# Reading an antibody interface on a helix-turn-helix protein

The surface under study is a highly charged patch running from the end of a helix, through a loop, and onto neighbouring strands. It belongs to a helix-turn-helix domain-containing protein from Streptosporangiales, and the binder covering it is an antibody Fv. Every structure and binding outcome here is a computational prediction, with no assay behind it.

Target sequence: MSRRKENTMAIKPSPDPSSGFRLLRPEEAADRLGISRTKIYALLRRGEIRSVKIDGLRRISTTALEDYVADLERQVGAA

Starting design: VH: EVQLVESGGGLVKPGGSLRLSCAASGYTISKRAIHWVRQAPGKGLEWIGYILTQSGDTHYNEKFKTRFTISVDKAKNSAYLQMNSLRAEDTAVYYCTRTATGYSGFAYWGQGTLVTVSS VL: DIQMTQSPSSLSASVGDRVTITCRASEDIDDALAWYQQKPGKVPKLLIYDADTLQTGVPSRFSGTGSGTDYTLTISSLQPEDVATYFCQQEFSDSFTFGQGTKLEIK

A model of the two together, with the target as the first chain:
Amino acid sequence: MSRRKENTMAIKPSPDPSSGFRLLRPEEAADRLGISRTKIYALLRRGEIRSVKIDGLRRISTTALEDYVADLERQVGAA
Amino acid sequence: EVQLVESGGGLVKPGGSLRLSCAASGYTISKRAIHWVRQAPGKGLEWIGYILTQSGDTHYNEKFKTRFTISVDKAKNSAYLQMNSLRAEDTAVYYCTRTATGYSGFAYWGQGTLVTVSS
Amino acid sequence: DIQMTQSPSSLSASVGDRVTITCRASEDIDDALAWYQQKPGKVPKLLIYDADTLQTGVPSRFSGTGSGTDYTLTISSLQPEDVATYFCQQEFSDSFTFGQGTKLEIK
């Protein structure tokens, strides 16, 4: 009965601005953007979203994700 | 306007080393990955590798992985290709490339720089 | 690594002909395919990306089709200025492999 909260739901915090900086898996970033897994990895390979590796695992900060969305909004507004 | 300019090509003896430069202008190099591609005289295009210019993470064609190293200097807005243990078959025009924003495909190419490996 | 095989290696055609060039990937690349044109003495030029999308400024006689492992570049009516070598490239994986090229000449 030691660990009943090993599920992944405990690591998906609510969208609370006060919770601060967070690193997302590529799949989590894709979910937030409403795009496929294939598309998020294409963006990463093109260098369009900043990312870091931690112990060989690719992660995307919430700041990097927000910056990407802001860049998209500027392009749409310019068009 | 986005421009990529390669430099540093020249004549080198077998077993020698050479560093090529890719100077980017019209954008901040850390915004997009940079690829290196080569073309031997009369031959096709051969992909060498790329660098994620923010993190410095690299990926290589296995053929070159032990002899070639890609790097970036964000302060100089430039990427580099270090080539070691050069052979005659490394004679080629070397290009740096990148994609357009939001789209696949190498939309931007430099003019290329020629490397000749000969005794 | 994903291998890309083009066919034919070379061809000759007359002005006005419909020309097709094929590219086969060793595995499914999910439309992550680009086509390039390289005229003699020039740098490569992107024609088509994402298998079927024309790059800005490319004449509408060029088109791309295909899916999965099999892709085709078509020139609907060959023009004299289309003399070039054409390359396909996959961008699905971290290896970004080119096909070996197809040399197109005018008879």
């Amino acid at each position: 009965m030691s660990r009943r909260k090993e599920n992944t739901m405990a690591i998906k915090p609510s969208p609370d601005p006060s919770s601060g900086f967070r690193l997302l898996r590529p799949e989590e970033a894709a979910d937030r953007l409403g795009i496929s897994r294939t598309k998020i990895y294409a963006l990463l390979r093109r260098g369009e979203i900043r990312s870091v590796k931690i112990d060989g695992l690719r992660r995307i900060s919430t700041t990097a994700l927000e910056d990407y969305v802001a860049d998209l909004e500027r392009q749409v507004g310019a068009a | 306007e986005v421009q990529l300019v390669e430099s540093g090509g020249g004549l080198v003896k077998p077993g020698g080393s050479l560093r090529l430069s890719c100077a980017a202008s019209g954008y901040t190099i850390s915004k997009r990955a940079i690829h290196w591609v080569r073309q031997a005289p009369g031959k096709g295009l051969e992909w060498i590798g790329y660098i994620l210019t923010q993190s410095g993470d690299t990926h290589y064609n296995e053929k070159f992985k032990t002899r070639f190293t890609i790097s970036v200097d964000k302060a100089k807005n430039s990427a580099y290709l270090q080539m070691n243990s050069l052979r005659a078959e490394d004679t080629a025009v070397y290009y740096c490339t990148r994609t357009a924003t939001g789209y696949s495909g190498f939309a931007y190419w430099g003019q290329g720089t020629l490397v000749t490996v000969s005794s | 690594d994903i291998q890309m095989t083009q066919s034919p290696s070379s061809l000759s055609a007359s002005v006005g002909d419909r020309v097709t060039i094929t590219c086969r990937a060793s595995e499914d690349i999910d439309d992550a395919l680009a086509w390039y044109q390289q005229k003699p003495g020039k740098v490569p030029k992107l024609l088509i990306y994402d298998a079927d999308t024309l790059q800005t400024g490319v004449p509408s006689r060029f088109s791309g089709t295909g899916s999965g492992t099999d892709y085709t570049l078509t020139i609907s009516s060959l023009q004299p200025e289309d003399v070039a070598t054409y390359f396909c490239q996959q961008e699905f994986s971290d290896s970004f492999t080119f096909g070996q090229g197809t040399k197109l000449e005018i008879k």

Residues are numbered sequentially along each chain, rather than by an antibody convention. Each variant is built on the best design so far, the incumbent, and compared with it.

## 1. Heavy-chain Lys31Phe

Problem: Heavy-chain Lys31, in CDR-H1, only grazes target Gly47 and Glu48. What does Lys31Phe do?

Solution: The variant underperforms badly in silico and is dropped. It has no reliable predicted pose. Such light contacts do not explain the loss, though a positive charge may suit the area around Glu48 better than a hydrophobic ring.

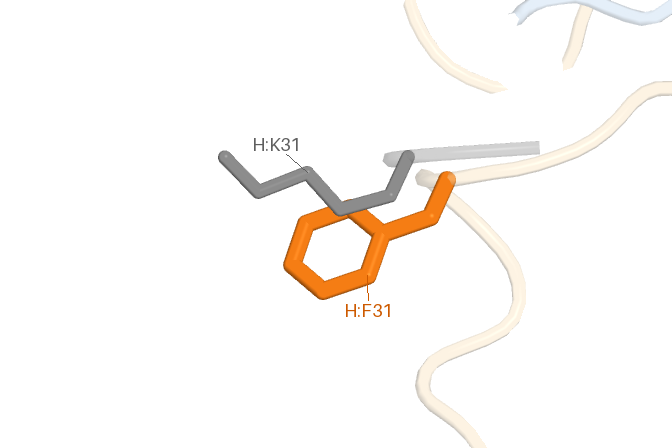
Heavy-chain Lys31Phe, with the old side chain gray and the new one orange; target residues, blue in these close-ups, are too distant to appear here. These views use one predicted model apiece and draw its polar contacts as dashes; only those that persist from model to model count as bonds in the text.

## 2. Light-chain Asp94Gly

Problem: Light-chain Asp94, in CDR-L3, forms a salt bridge with target Arg45. How does Asp94Gly fare?

Solution: The substitution is predicted to be deleterious, so Asp94 stays. The complex cannot be modelled with confidence. Glycine offers no carboxylate, which probably deprives Arg45 of a useful partner.

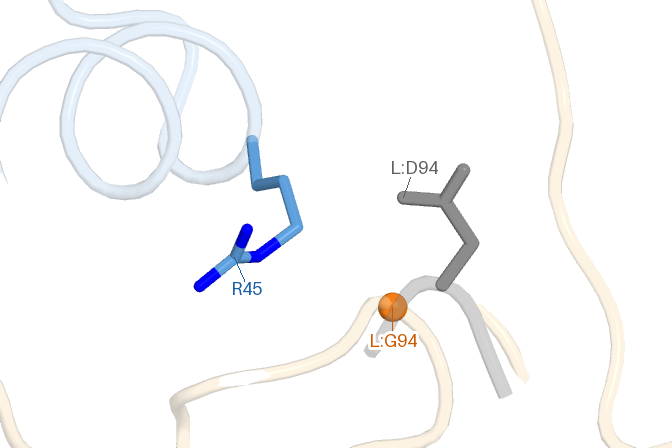
Light-chain Asp94Gly beside target Arg45.

## 3. Heavy-chain Tyr103Lys

Problem: Heavy-chain Tyr103, in CDR-H3, brushes target Arg46 and Glu48. What follows from Tyr103Lys?

Solution: This variant outperforms in silico and becomes the incumbent. The backbone of Lys103 hydrogen-bonds to Arg46, and heavy-chain Ser104 also gains a hydrogen bond to that arginine. Exchanging the ring for a flexible side chain may let the loop settle against the target.

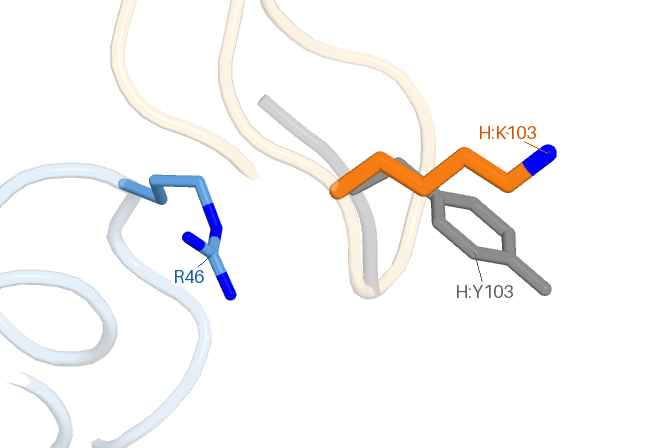
Heavy-chain Tyr103Lys beside target Arg46.

## 4. Heavy-chain Ser104Gly

Problem: Heavy-chain Ser104, in CDR-H3, now hydrogen-bonds to target Arg46. What happens with Ser104Gly?

Solution: The change is predicted to be beneficial and is carried forward. Gly104 makes only slight contact with Arg46, while light-chain Asp30 comes to rest against target Thr38. The serine's bond appears dispensable, and glycine may permit a better overall fit.

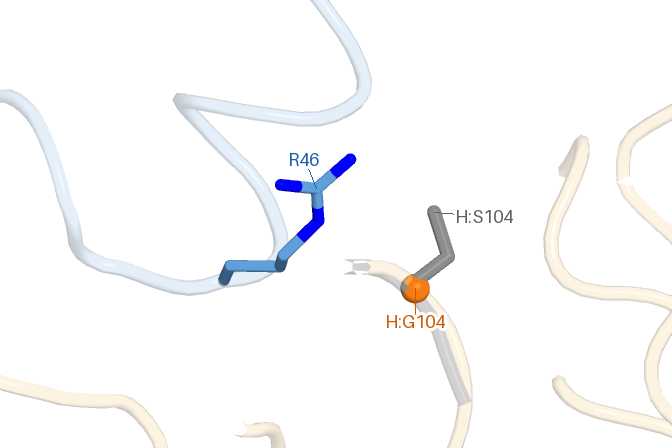
Heavy-chain Ser104Gly beside target Arg46.

## 5. Heavy-chain Leu52Arg

Problem: Heavy-chain Leu52, in CDR-H2, lies against target Arg45. What is the effect of Leu52Arg?

Solution: It is predicted to be strongly deleterious, and the incumbent stands. No dependable pose emerges. Leucine can nestle against the hydrocarbon stem of an arginine, whereas another arginine probably brings crowding and charge repulsion.

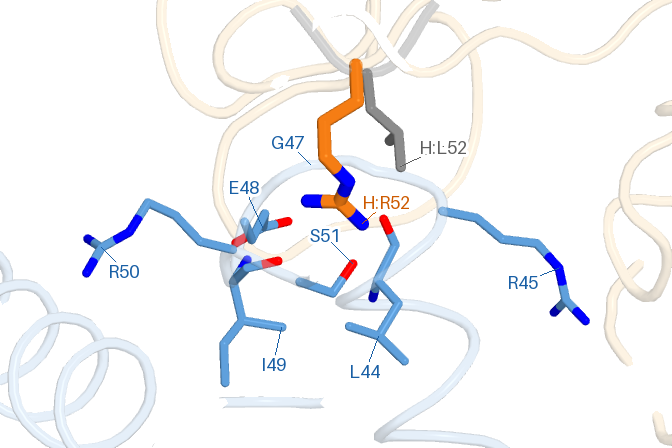
Heavy-chain Leu52Arg laid onto the earlier design's pose, near target Leu44, Arg45 and the stretch from Gly47 to Ser51.

## 6. Heavy-chain Arg32Pro

Problem: In the incumbent, heavy-chain Arg32 of CDR-H1 both presses against target Glu48 and forms a salt bridge with it. How does Arg32Pro compare?

Solution: It underperforms by a wide margin in silico and is discarded. Pro32 merely skims target Arg46, Gly47 and Glu48. Heavy-chain Lys31 picks up contacts with Glu48 and a salt bridge to target Asp71, but these apparently cannot compensate. Proline probably covers Glu48 too poorly and may also distort the loop.

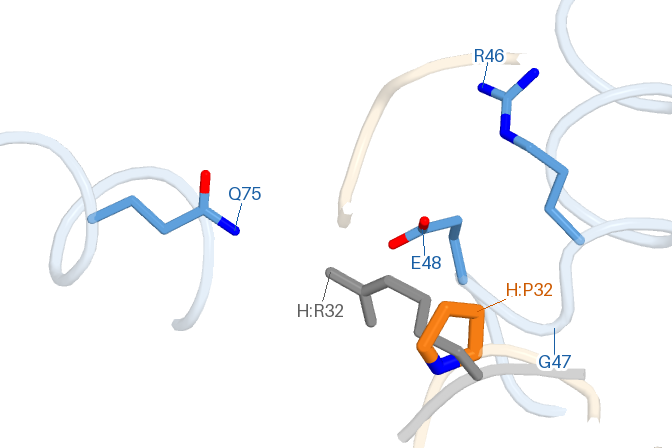
Heavy-chain Arg32Pro with target Arg46, Gly47, Glu48 and Gln75.

## 7. Heavy-chain Gln54Tyr

Problem: Heavy-chain Gln54, in CDR-H2, rests on target Arg50. What comes of Gln54Tyr?

Solution: A new incumbent results, as the variant outperforms in silico. Tyr54 keeps the contact with Arg50 and hydrogen-bonds to target Ser51, including its backbone. The likely advantage is that tyrosine offers a flat face to the arginine while extending a hydroxyl to the next residue.

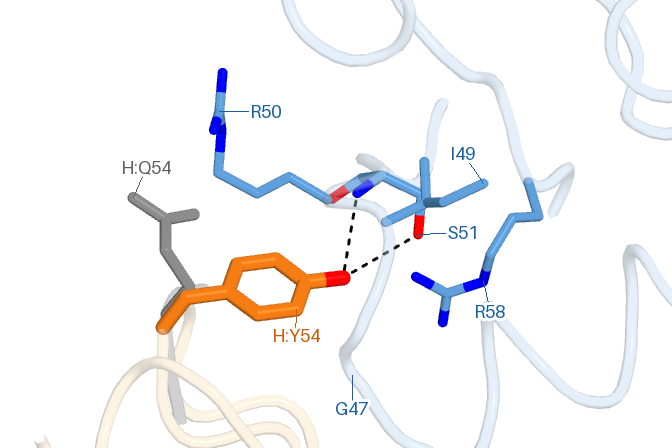
Heavy-chain Gln54Tyr with target Gly47, Ile49, Arg50, Ser51 and Arg58.

## 8. Heavy-chain Tyr50Lys

Problem: Heavy-chain Tyr50, in CDR-H2, makes glancing contact with target Arg45. Where does Tyr50Lys lead?

Solution: The prediction is strongly deleterious, so Tyr50 remains. Lys50 hydrogen-bonds to the backbone of Arg45, and heavy-chain Lys31 pairs with target Asp71. However, heavy-chain Ala33 loses its packing against target Arg46, Leu52 its packing against Arg45, and Tyr54 its bond to the target Ser51 backbone. The ring may support its neighbours in a way that a positive side chain beside Arg45 cannot.

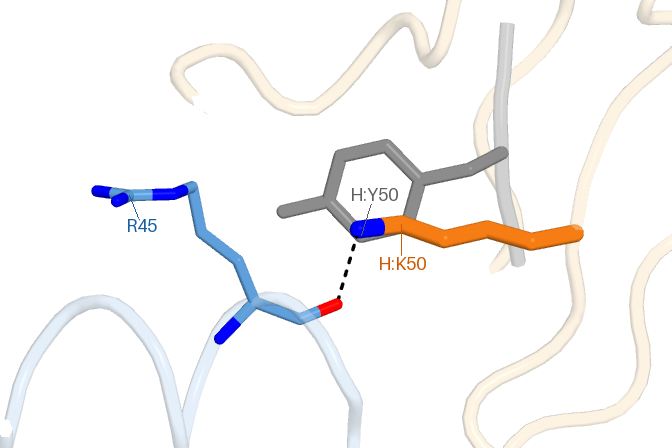
Heavy-chain Tyr50Lys beside target Arg45.

## 9. Heavy-chain Gly102Lys

Problem: Heavy-chain Gly102, in CDR-H3, hydrogen-bonds through its backbone to target Glu48. What should we expect of Gly102Lys?

Solution: In silico the variant underperforms severely, and it is set aside. Its placement on the target is uncertain. Although lysine complements glutamate in charge, this close backbone approach may leave no room for a large side chain.

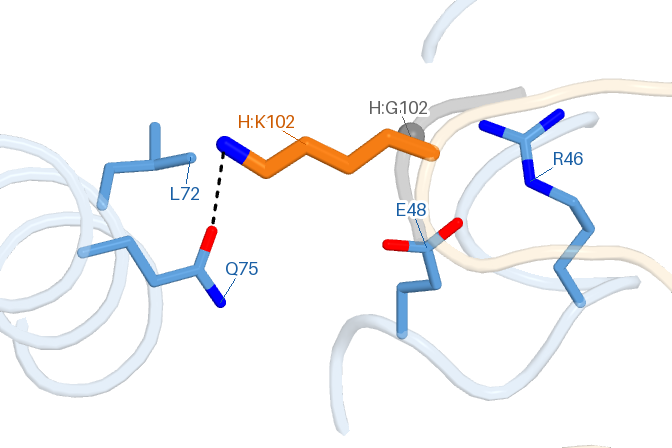
Heavy-chain Gly102Lys with target Arg46, Glu48, Leu72 and Gln75.

## 10. Light-chain Asp31Gly

Problem: Light-chain Asp31, in CDR-L1, has no persistent contact with the target. Does Asp31Gly change anything?

Solution: It is predicted to be neutral and is not adopted. Gly31 likewise makes no lasting contact. Light-chain Asp30 loses its packing against target Thr38, suggesting that this contact contributes little.

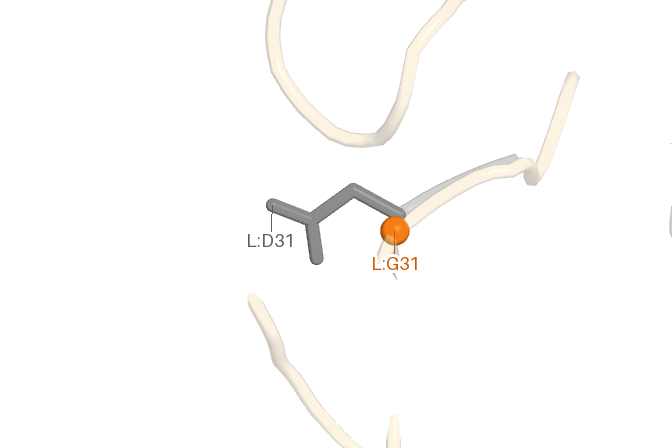
Light-chain Asp31Gly, with no target residue near enough to be drawn.

## 11. Heavy-chain Arg32Gly

Problem: Heavy-chain Arg32 still lies against target Glu48 and pairs with its charge. How does Arg32Gly turn out?

Solution: The variant underperforms in silico, and Arg32 is kept. Gly32 forms a backbone-to-backbone hydrogen bond with target Gly47, and heavy-chain Lys31 bridges to target Asp71. Around target Arg45, light-chain Glu91 gains a backbone hydrogen bond, light-chain Asp94 trades its salt bridge for simple packing, and heavy-chain Leu52 loses its packing. Leaving Glu48 uncovered seems to unsettle the wider interface.

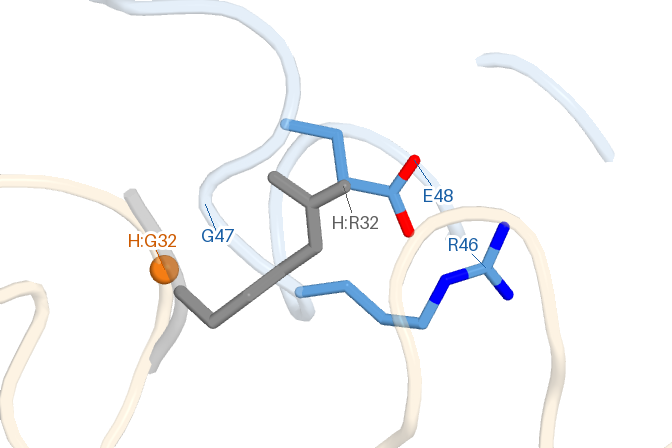
Heavy-chain Arg32Gly with target Arg46, Gly47 and Glu48.

## 12. Light-chain Asp94Asn

Problem: Light-chain Asp94 retains its salt bridge with target Arg45. What does the similarly shaped but uncharged replacement in Asp94Asn do?

Solution: This substitution is predicted to be deleterious and is not retained. Asn94 hardly reaches Arg45, and heavy-chain Leu52 no longer rests against it. Light-chain Glu91 gains a backbone bond to Arg45 and heavy-chain Lys31 a salt bridge to target Asp71. With both glycine and asparagine falling short, the negative charge is probably what matters.

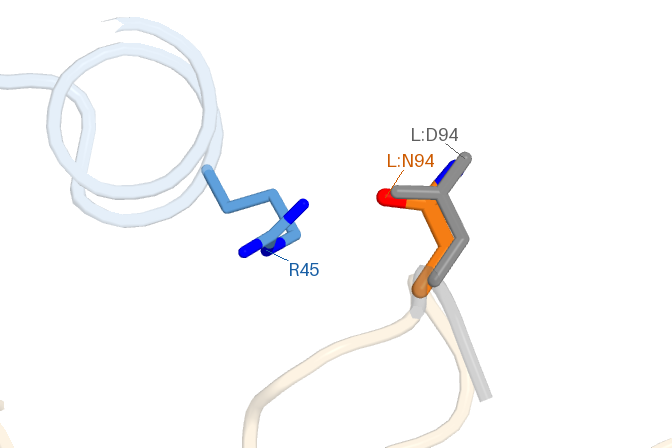
Light-chain Asp94Asn beside target Arg45.

## 13. Heavy-chain Arg32Phe

Problem: Heavy-chain Arg32 offers target Glu48 both packing and a salt bridge. What is the result of Arg32Phe?

Solution: The predicted effect is neutral, leaving the incumbent in place. Phe32 still leans on Glu48, and heavy-chain Lys31 pairs with target Asp71. Heavy-chain Tyr54 loses its bonding to target Ser51, and light-chain Asp30 its packing against target Thr38. Set beside proline and glycine, phenylalanine suggests that bulk against Glu48 matters more here than charge.

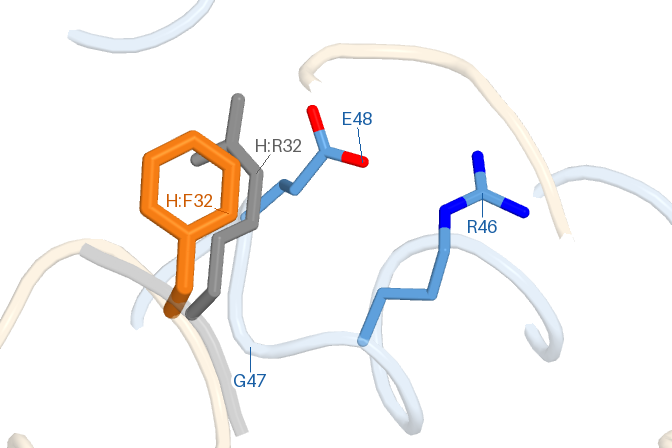
Heavy-chain Arg32Phe with target Arg46, Gly47 and Glu48.

## 14. Heavy-chain Gly102Leu and light-chain Phe92Ile/Phe96Pro

Problem: Heavy-chain Gly102 bonds through its backbone to target Glu48. In CDR-L3, light-chain Phe92 does the same to target Arg45, and Phe96 lies against that arginine. What happens when heavy-chain Gly102Leu joins light-chain Phe92Ile/Phe96Pro?

Solution: The combination underperforms heavily in silico, and none of it is kept. No trustworthy pose is found. Crowding at position 102 would fit the lysine result, but removing the rings near Arg45 could also be responsible, and the effects cannot be separated.

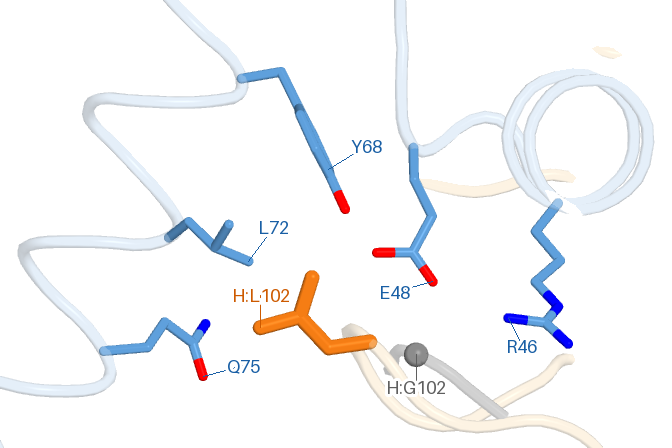
Heavy-chain Gly102Leu with target Arg46, Glu48, Tyr68, Leu72 and Gln75.

## 15. Heavy-chain Ala33Ser/Asp57Glu and light-chain Ser93Thr

Problem: Heavy-chain Ala33, in CDR-H1, sits against target Arg46 and bonds to it backbone to backbone. Heavy-chain Asp57, in CDR-H2, forms a salt bridge with target Arg58, while light-chain Ser93, in CDR-L3, grazes target Arg45. How do heavy-chain Ala33Ser/Asp57Glu and light-chain Ser93Thr fare together?

Solution: The set is predicted to be beneficial and joins the incumbent. Ser33 preserves alanine's contacts and adds hydrogen bonds to the backbones of target Arg45 and Gly47. Glu57 keeps the salt bridge, and Thr93 remains peripheral. The new hydroxyl at position 33 is a plausible contributor, but no variant isolates it.

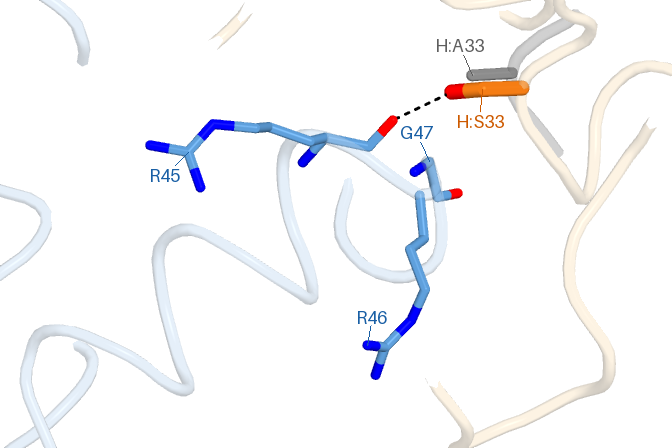
Heavy-chain Ala33Ser with target Arg45, Arg46 and Gly47.

## The resulting design

The best design carries heavy-chain Ala33Ser/Gln54Tyr/Asp57Glu/Tyr103Lys/Ser104Gly and light-chain Ser93Thr. It far outperforms the starting design in silico, and its interface is predicted with confidence.

Final design: VH: EVQLVESGGGLVKPGGSLRLSCAASGYTISKRSIHWVRQAPGKGLEWIGYILTYSGETHYNEKFKTRFTISVDKAKNSAYLQMNSLRAEDTAVYYCTRTATGKGGFAYWGQGTLVTVSS VL: DIQMTQSPSSLSASVGDRVTITCRASEDIDDALAWYQQKPGKVPKLLIYDADTLQTGVPSRFSGTGSGTDYTLTISSLQPEDVATYFCQQEFTDSFTFGQGTKLEIK

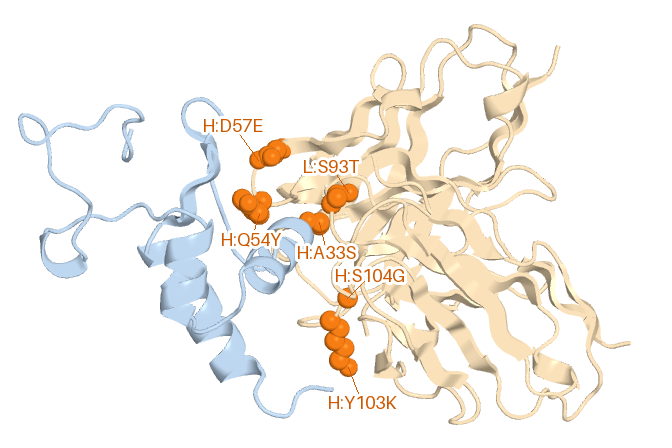
The whole final complex, with the target pale blue, the binder pale orange and the side chains that differ from the start as orange spheres.

## What this target wants

The predictions favor surrounding target Arg45 with a negative charge at light-chain 94 and hydrophobic or aromatic side chains: heavy-chain Tyr50 and Leu52, and light-chain Phe96. Light-chain Phe92 adds a backbone bond.

Along target Arg46 to Glu48, they favor a small residue at heavy-chain 33, a bulky one such as arginine or phenylalanine at 32, and lysine at 31, which ends up paired with target Asp71. In CDR-H3, Thr99 rests against Arg46, and the preferred run is Gly102, Lys103 and Gly104. Further along, heavy-chain Tyr54 suits target Arg50 and Ser51, while an acidic residue at heavy-chain 57 meets target Arg58.

They disfavor positive charges at heavy-chain 50 and 52, a large side chain at 102, phenylalanine at 31, proline or glycine at 32, and loss of the charge at light-chain 94. A new hydrogen bond is not enough to improve predicted binding when the packing around it is lost.